Designing a minibinder against the sporulation regulator SpoIIID

The surface this binder covers is a mostly helical patch of SpoIIID, a transcriptional regulator of sporulation from the Terrabacteria group. It runs along the target's N-terminal helix, where leucines and a tyrosine sit among polar and charged side chains, and extends onto a helical stretch from later in the chain. The binder is a 63-residue miniprotein with two helices joined by a loop. All structures and binding outcomes here are computed predictions, and none comes from an experiment.

Target sequence: MNPLIHNRVLEVAYYVLDTKKTVREVAPLFKVSKSTIHKDLTYRLPKINEKLYQHVKKILNHHKEIRHIRGGEATKRKYLARKNNYTK

Starting binder: MSERERELERELARIRRQQQEVSERINRNGEVGTPAFDRDAAEFRRLYRQMQAVLEALERARQ

Predicted starting complex, target first:
């Protein structure tokens, strides 16, 4: 693995553990794309430190659960709005 | 390659060796949520910032 990428993966991991920030929030701070940060934390990190990855994974899963809850509420609201429009 | 570039590359190599030592220590003994982990992670961050500064200086020296 490229040493610059290796060290970025670790620093991103430590930063996420410290701050609990989302991939979206972290990406601009490291001047890379969201997909790059996601690959760093889900594909590259387990190869460097599996125990560290498990902790980071819990944070990422928590962020997904929050978005899922909000997304489910948004979908429910759209459904109810469409249902009302349909009866008009 | 200029002498300035060679100096910066030597500094970069030194920082990378120190980061490797810190990351290996975390890998062996690091427990997330402990003072030892927090100290080592902060040291890694300090070295990462130094690495970024050297890389920026290398970019300027190569222009």
């Amino acid at each position: 693995m490229n040493p610059l990428i290796h060290n970025r993966v670790l620093e991103v991991a430590y930063y996420v553990l410290d701050t609990k920030k989302t991939v979206r929030e972290v990406a601009p701070l490291f001047k890379v794309s969201k997909s790059t940060i996601h690959k760093d934390l889900t594909y590259r990190l387990p190869k460097i430190n599996e125990k560290l990855y498990q902790h980071v994974k819990k944070i990422l899963n928590h962020h997904k659960e929050i978005r899922h809850i909000r997304g489910g509420e948004a979908t429910k609201r759209k459904y109810l709005a469409r249902k009302n429009n349909y009866t008009k | 390659m200029s002498e300035r570039e060679r100096e910066l590359e030597r500094e970069l190599a030194r920082i990378r060796r120190q980061q490797q030592e810190v990351s290996e220590r975390i890998n062996r003994n690091g427990e997330v949520g402990t003072p030892a982990f927090d100290r080592d992670a902060a040291e890694f961050r300090r070295l990462y910032r130094q690495m970024q500064a050297v890389l920026e200086a290398l970019e300027r020296a190569r222009q």

In the starting model, the binder's first helix rests Arg16 against target Pro3, hydrogen bonds through Gln19 to target Asn7, and sets Ile26 against target Tyr14. Val32, in the binder's loop, meets target Leu17 and His55. The second helix presents Phe37, Ala41, Phe44, Arg45, Tyr48 and Leu55 to the target. Each round makes one or more substitutions in the running best, which at first is this starting design.

Round 1 tries Ala36→Glu, near the start of the binder's second helix, and predicted binding is essentially unchanged. Neither alanine nor glutamate keeps up any contact with the target, so the new negative charge probably has nothing there to attract or repel. The starting design remains the running best.

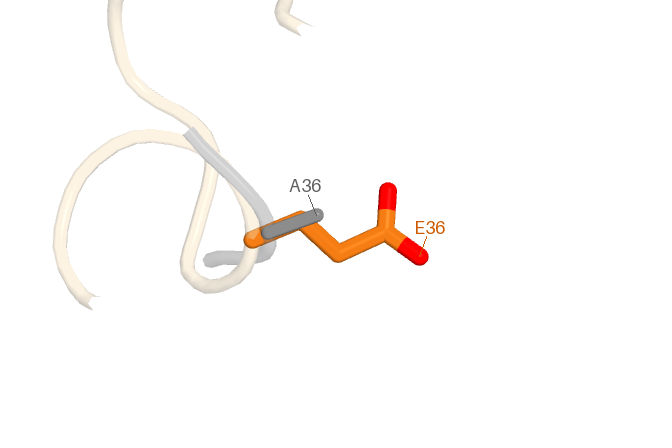
Binder Ala36→Glu, with no target residue near enough to draw; close-ups show the old side chain in gray, the new one in orange and target residues in blue. The close-ups each come from a single predicted structure, whose polar contacts are dashed; a bond that most other predictions lack is treated as absent in the text.

Round 2 combines Ile26→Tyr/Phe37→Asp, and the result is a much poorer predicted binder. Beforehand, both residues lie against target Tyr14, and Phe37 also reaches target Leu17 and Leu52. Afterwards the binder cannot be placed reliably. Aspartate would be costly to bury among these nonpolar groups, and tyrosine may be too bulky for the isoleucine's space, but either substitution could be responsible. Both are discarded.

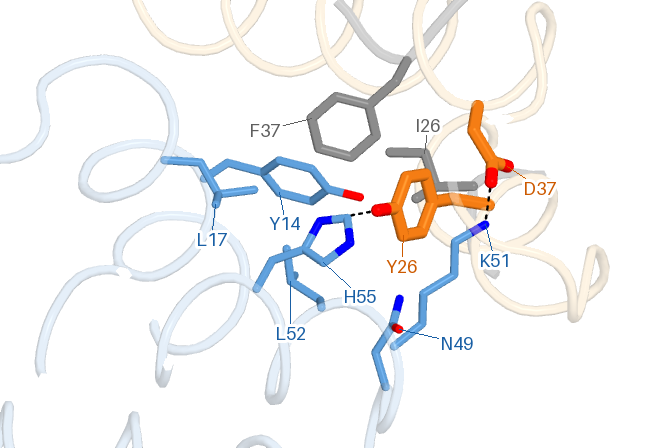
Binder Ile26→Tyr/Phe37→Asp, with target Tyr14, Leu17, Asn49, Lys51, Leu52 and His55.

In round 3, Phe44→Val is expected to hurt binding badly. Phe44 sits on the second helix at the center of the interface, with its ring against target Asn7, Leu10, Glu11 and Tyr14. These lie on successive turns of one helix, and a broad aromatic side chain can span them. Valine is presumably too short to do so, and the prediction no longer settles on a bound arrangement. Phe44 stays.

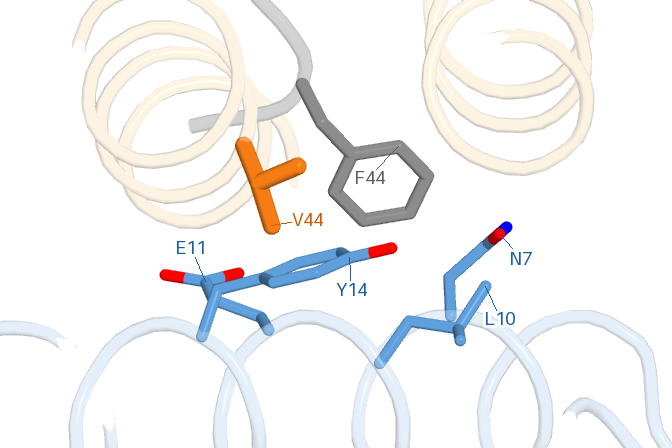
Binder Phe44→Val, with target Asn7, Leu10, Glu11 and Tyr14.

Round 4 makes Asn27→Glu/Arg45→Tyr, which is predicted to bind much worse. On the second helix, Arg45 forms salt bridges with target Glu11 and Asp18, while Asn27 on the first helix only grazes target Ile48 and Asn49. The variant sits differently on the target, with Tyr45 against target Tyr14 and Asp18, and Glu27 skimming target Lys51, His55 and Lys58. A neutral tyrosine cannot replace the salt bridges, which is a plausible cause, although this round alone cannot separate the two substitutions. Neither is kept.

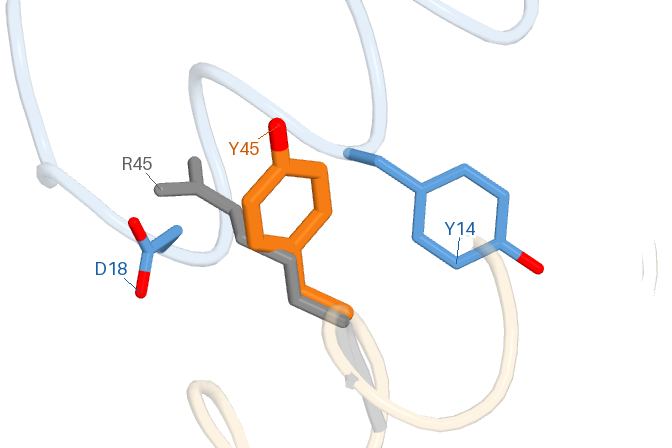
Binder Arg45→Tyr in an overlay of the two designs, with target Tyr14 and Asp18.

Round 5 tests Ala41→Val on the second helix, and this is expected to help. Alanine already touches target Tyr14, and valine keeps that partner while offering more nonpolar surface, so it probably fits more snugly against the ring. The surroundings adjust as well. Binder Arg45 now leans on target Tyr14, while binder Ile26, Val32 and Phe37 lose their contacts with target Tyr14, Leu17 and Leu52, respectively. A design can therefore improve even as some contacts disappear. The Val41 variant becomes the running best.

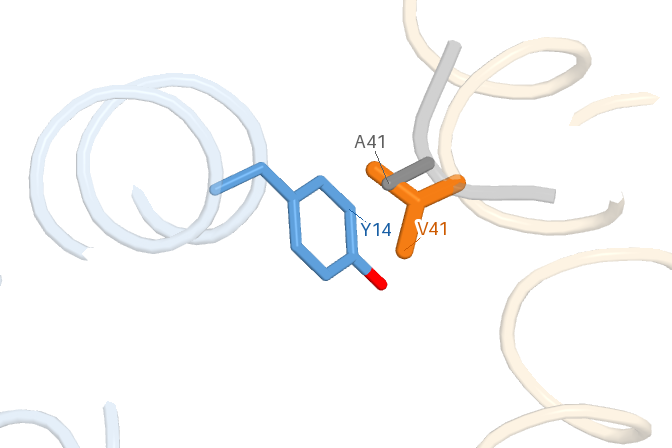
Binder Ala41→Val, with target Tyr14.

Round 6 takes Asn27→Glu by itself, and it is expected to make no real difference. Glutamate brushes target Ile48 and Asn49 as asparagine does, and comes just within reach of target Lys51 without forming a salt bridge. This points to Arg45→Tyr as the likelier cause of the loss in round 4, with the caveat that the background now includes Val41. The running best keeps Asn27.

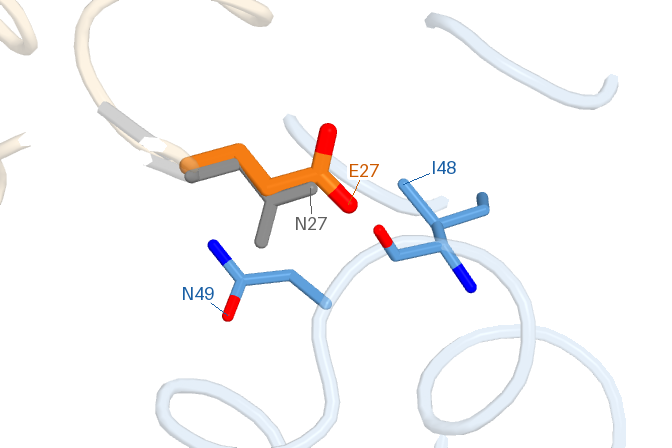
Binder Asn27→Glu, with target Ile48 and Asn49.

With Tyr48→Leu, round 7 gives a far poorer predicted binder. Tyr48 lies one helical turn beyond Phe44, and in the running best it covers target Asn7, Arg8 and Glu11. With leucine there is no dependable model of the complex. A flat ring with a polar tip can lie along such side chains while remaining partly exposed to water, and the shorter, branched leucine probably cannot match that fit. Tyr48 is retained.

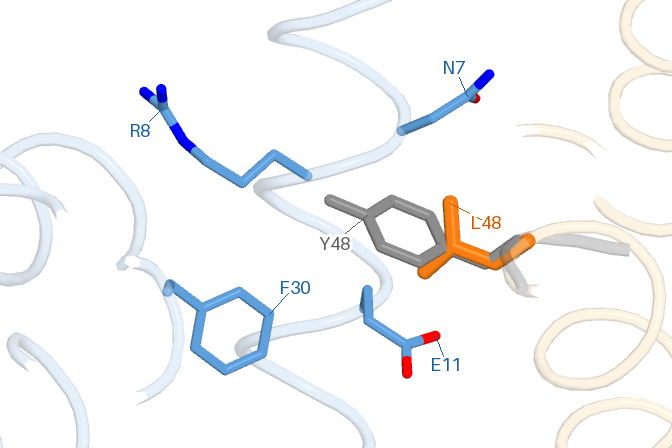
Binder Tyr48→Leu in an overlay of the two designs, with target Asn7, Arg8, Glu11 and Phe30.

Round 8 introduces Gln19→Met on the first helix, and the variant is expected to be a stronger binder. Glutamine's hydrogen bond to target Asn7 gives way to methionine resting against the same residue, and binder Ile26 regains its contact with target Tyr14. A hydrogen bond near the surface often earns little, because water can satisfy both partners. Methionine is similarly slender and flexible but cheaper to remove from water, which may explain the gain. Met19 joins Val41 in the running best.

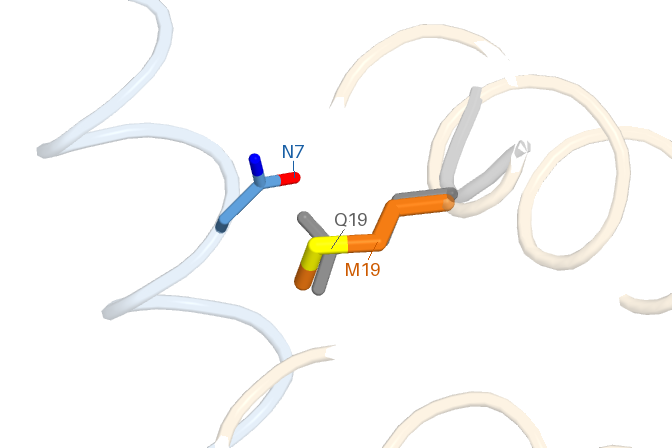
Binder Gln19→Met, with target Asn7.

Round 9 tries Tyr48→Thr, which is predicted to bind far worse. The tyrosine's contacts with target Asn7, Arg8 and Glu11 have no clear replacement, since the binder's placement becomes uncertain. Threonine has a hydroxyl too, but holds it close to the backbone and is less comfortable in a helix. A hydroxyl without the ring's reach seems insufficient, and the substitution is dropped.

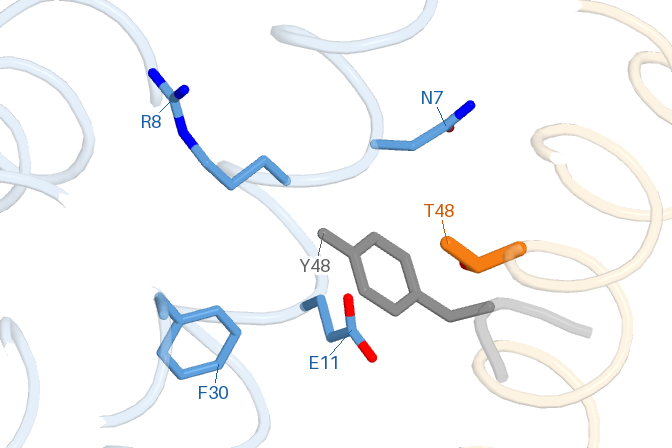
Binder Tyr48→Thr, with target Asn7, Arg8, Glu11 and Phe30.

In round 10, Ser23→His on the first helix is expected to hurt. Serine makes only glancing contact with target His6 and Leu10, whereas histidine presses against both and also reaches target Ile48. The added contacts do not explain the loss. The polar ring might crowd the site or be partly buried without a hydrogen bond partner, but that is conjecture. Ser23 stays.

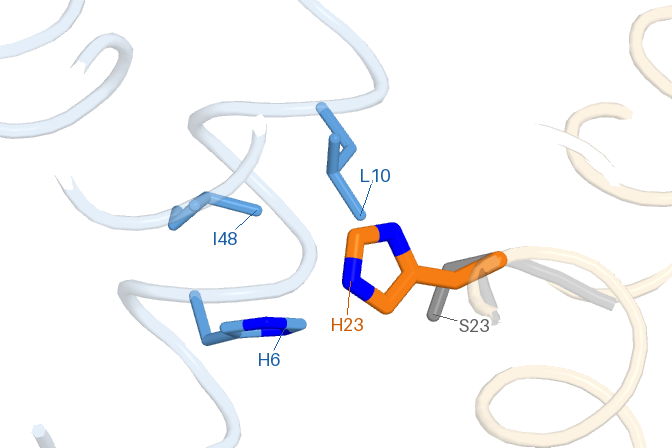
Binder Ser23→His, with target His6, Leu10 and Ile48.

Round 11 makes Met19→Tyr, and the design is expected to be a much weaker binder. Methionine lies against target Asn7, but the tyrosine variant finds no convincing position on the target. Since both glutamine and methionine are accommodated here, the space probably suits a narrow, flexible chain better than a rigid ring. The running best keeps Met19.

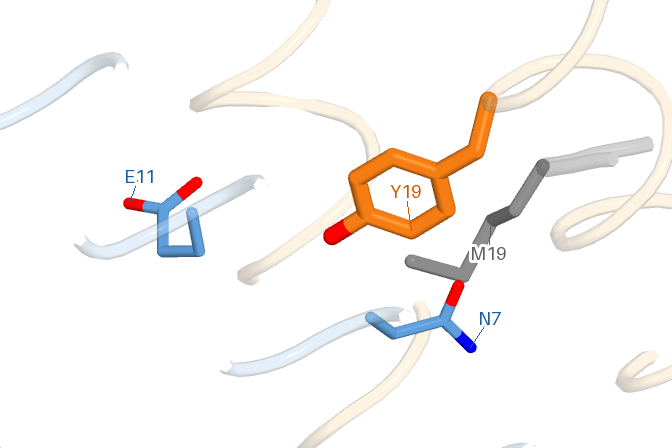
Binder Met19→Tyr, with target Asn7 and Glu11.

Round 12 pairs Met19→Gly/Tyr48→Arg, a combination expected to hurt severely. Both original side chains touch target Asn7, with Tyr48 also covering target Arg8 and Glu11, and without them the complex is poorly defined. Glycine removes a side chain and tends to loosen a helix, while arginine replaces a ring with a positive charge near target Arg8. How the loss divides between them is unknown, and neither is carried forward.

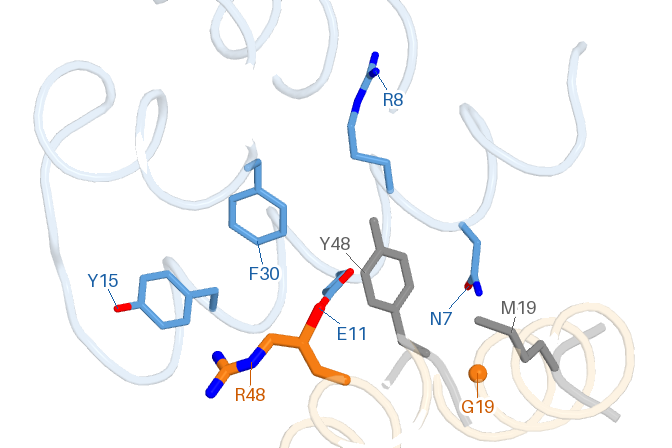
Binder Met19→Gly/Tyr48→Arg, with target Asn7, Arg8, Glu11, Tyr15 and Phe30.

Round 13 moves to the binder's loop with Val32→Ile, which is predicted to bind about as well as the running best. Valine touches target His55, and the longer isoleucine keeps that contact and adds target Leu52. This edge of the interface appears to accept either branched hydrophobic residue without rewarding the extra carbon. Val32 remains.

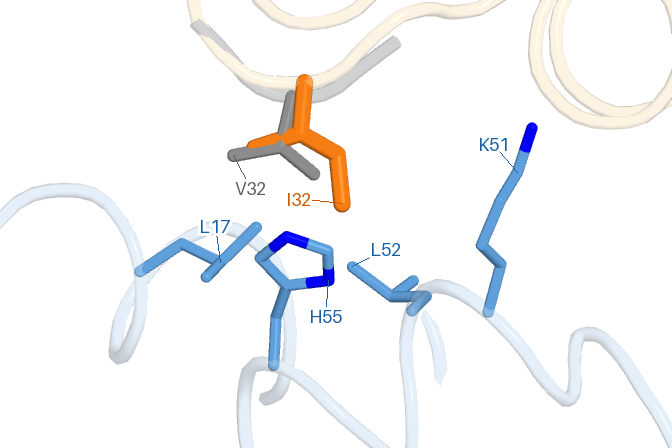
Binder Val32→Ile, with target Leu17, Lys51, Leu52 and His55.

Round 14 puts Phe37→Lys/Leu55→Pro into the second helix and yields a much poorer predicted binder. In the running best, Phe37 nestles against target Tyr14 and Leu17, while Leu55 only just reaches target Leu4. The variant has no trustworthy placement. Lysine brings a charge to a hydrophobic patch, and proline interrupts a helix's backbone hydrogen bonds, so it could do harm even where target contact is light. Either might account for the result, and both are set aside.

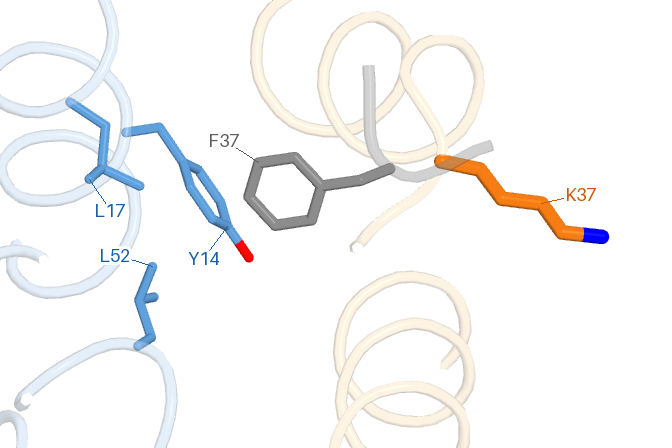
Binder Phe37→Lys in an overlay of the two designs, with target Tyr14, Leu17 and Leu52.

In round 15, the Phe44→Leu variant is predicted to bind much worse. Phenylalanine spans target Asn7, Leu10, Glu11 and Tyr14, and with leucine the prediction again cannot locate the binder with any certainty. Leucine is larger than valine and forms helices readily, so the two results together suggest that being hydrophobic is not enough here. The ring's size and flatness probably matter, and Phe44 is kept.

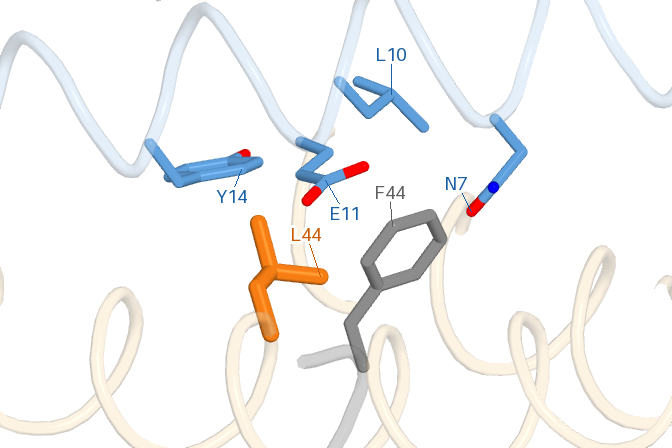
Binder Phe44→Leu, with target Asn7, Leu10, Glu11 and Tyr14.

Round 16 tests Tyr48→Met, which is expected to make a far weaker binder. Methionine has more reach than leucine or threonine, yet no reliable interface emerges to replace the one in which tyrosine covers target Asn7, Arg8 and Glu11. All three replacements lack an aromatic ring, the simplest explanation for their shared outcome, though the tyrosine's hydroxyl may also contribute. The running best is unchanged.

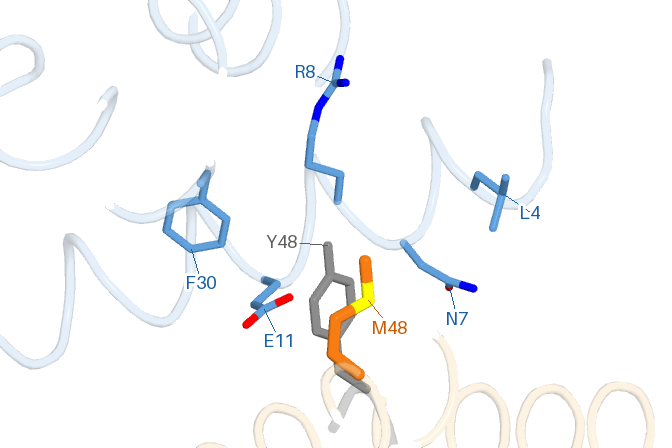
Binder Tyr48→Met, with target Leu4, Asn7, Arg8, Glu11 and Phe30.

Round 17 makes Arg16→Gln/Glu24→Ala on the first helix, giving a better predicted binder. Arg16 rests on target Pro3, whereas glutamine only skims target Pro3, Leu4 and Asn7. Binder position 24 has no lasting target contact before or after, and binder Ile26 again loses touch with target Tyr14. These contacts offer no clear reason for the gain. Removing a positive charge near the target's N-terminus might help, as might alanine's strong preference for helices, but neither substitution can be credited alone. Both enter the running best.

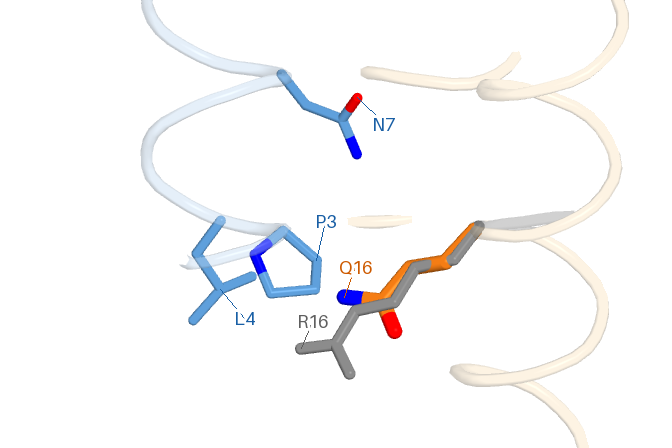
Binder Arg16→Gln, with target Pro3, Leu4 and Asn7.

Round 18 tries Gln16→Phe, and predicted binding stays about level. The ring settles against target Pro3 and Leu4, which glutamine only brushes. As with isoleucine in the loop, extra hydrophobic contact at the rim of the interface seems to bring little, and Gln16 is retained.

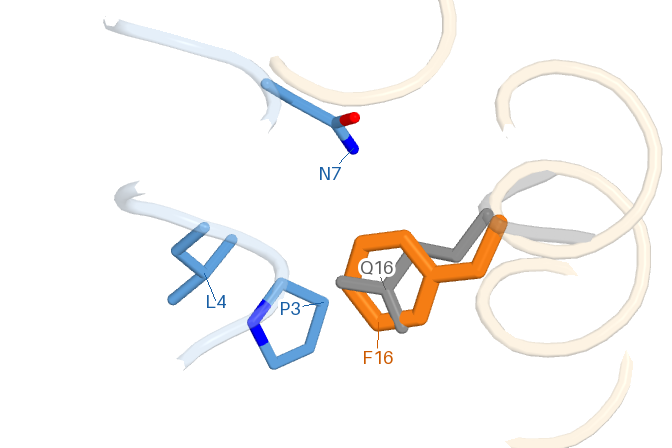
Binder Gln16→Phe, with target Pro3, Leu4 and Asn7.

The best design overall is the one from round 17, which carries Arg16→Gln/Gln19→Met/Glu24→Ala/Ala41→Val. It is expected to be a much stronger binder than the starting design, and its interface is modelled with confidence. In that model, binder Asn27 also hydrogen bonds to the backbone of target Ile48, binder Val32 meets target Leu17 and His55, and binder Met51 and Leu55 both lie against target Leu4.

Final binder: MSERERELERELARIQRQMQEVSARINRNGEVGTPAFDRDVAEFRRLYRQMQAVLEALERARQ

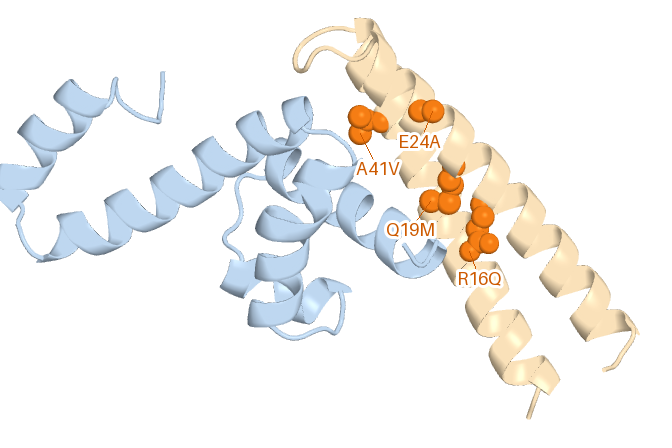
The whole final complex, with the target in pale blue, the binder in pale orange and the side chains that differ from the start as orange spheres.

For this target, the predictions favor a binder that lays aromatic rings along the N-terminal helix. Binder Phe44 and Tyr48 appear to carry the interface, the first across target Asn7, Leu10, Glu11 and Tyr14 and the second across target Asn7, Arg8 and Glu11. Around them, valine is preferred to alanine at binder position 41, against target Tyr14, and a flexible, nonpolar methionine is preferred at position 19, against target Asn7. The predictions also support keeping a hydrophobic Phe37 beside target Tyr14 and Leu17, and a positive Arg45 for target Glu11 and Asp18, although that evidence comes from paired substitutions. Binder Gln16 and Ala24 are favored as a pair.

The changes to avoid, by the same predictions, are nonaromatic replacements at binder positions 44 and 48, tyrosine at 19, and histidine in place of the small serine at 23. A charge at 37, loss of the charge at 45 and proline within the second helix are probably unfavorable too. Larger hydrophobic residues at the rim, at positions 16 and 32, are tolerated but bring no expected gain in binding.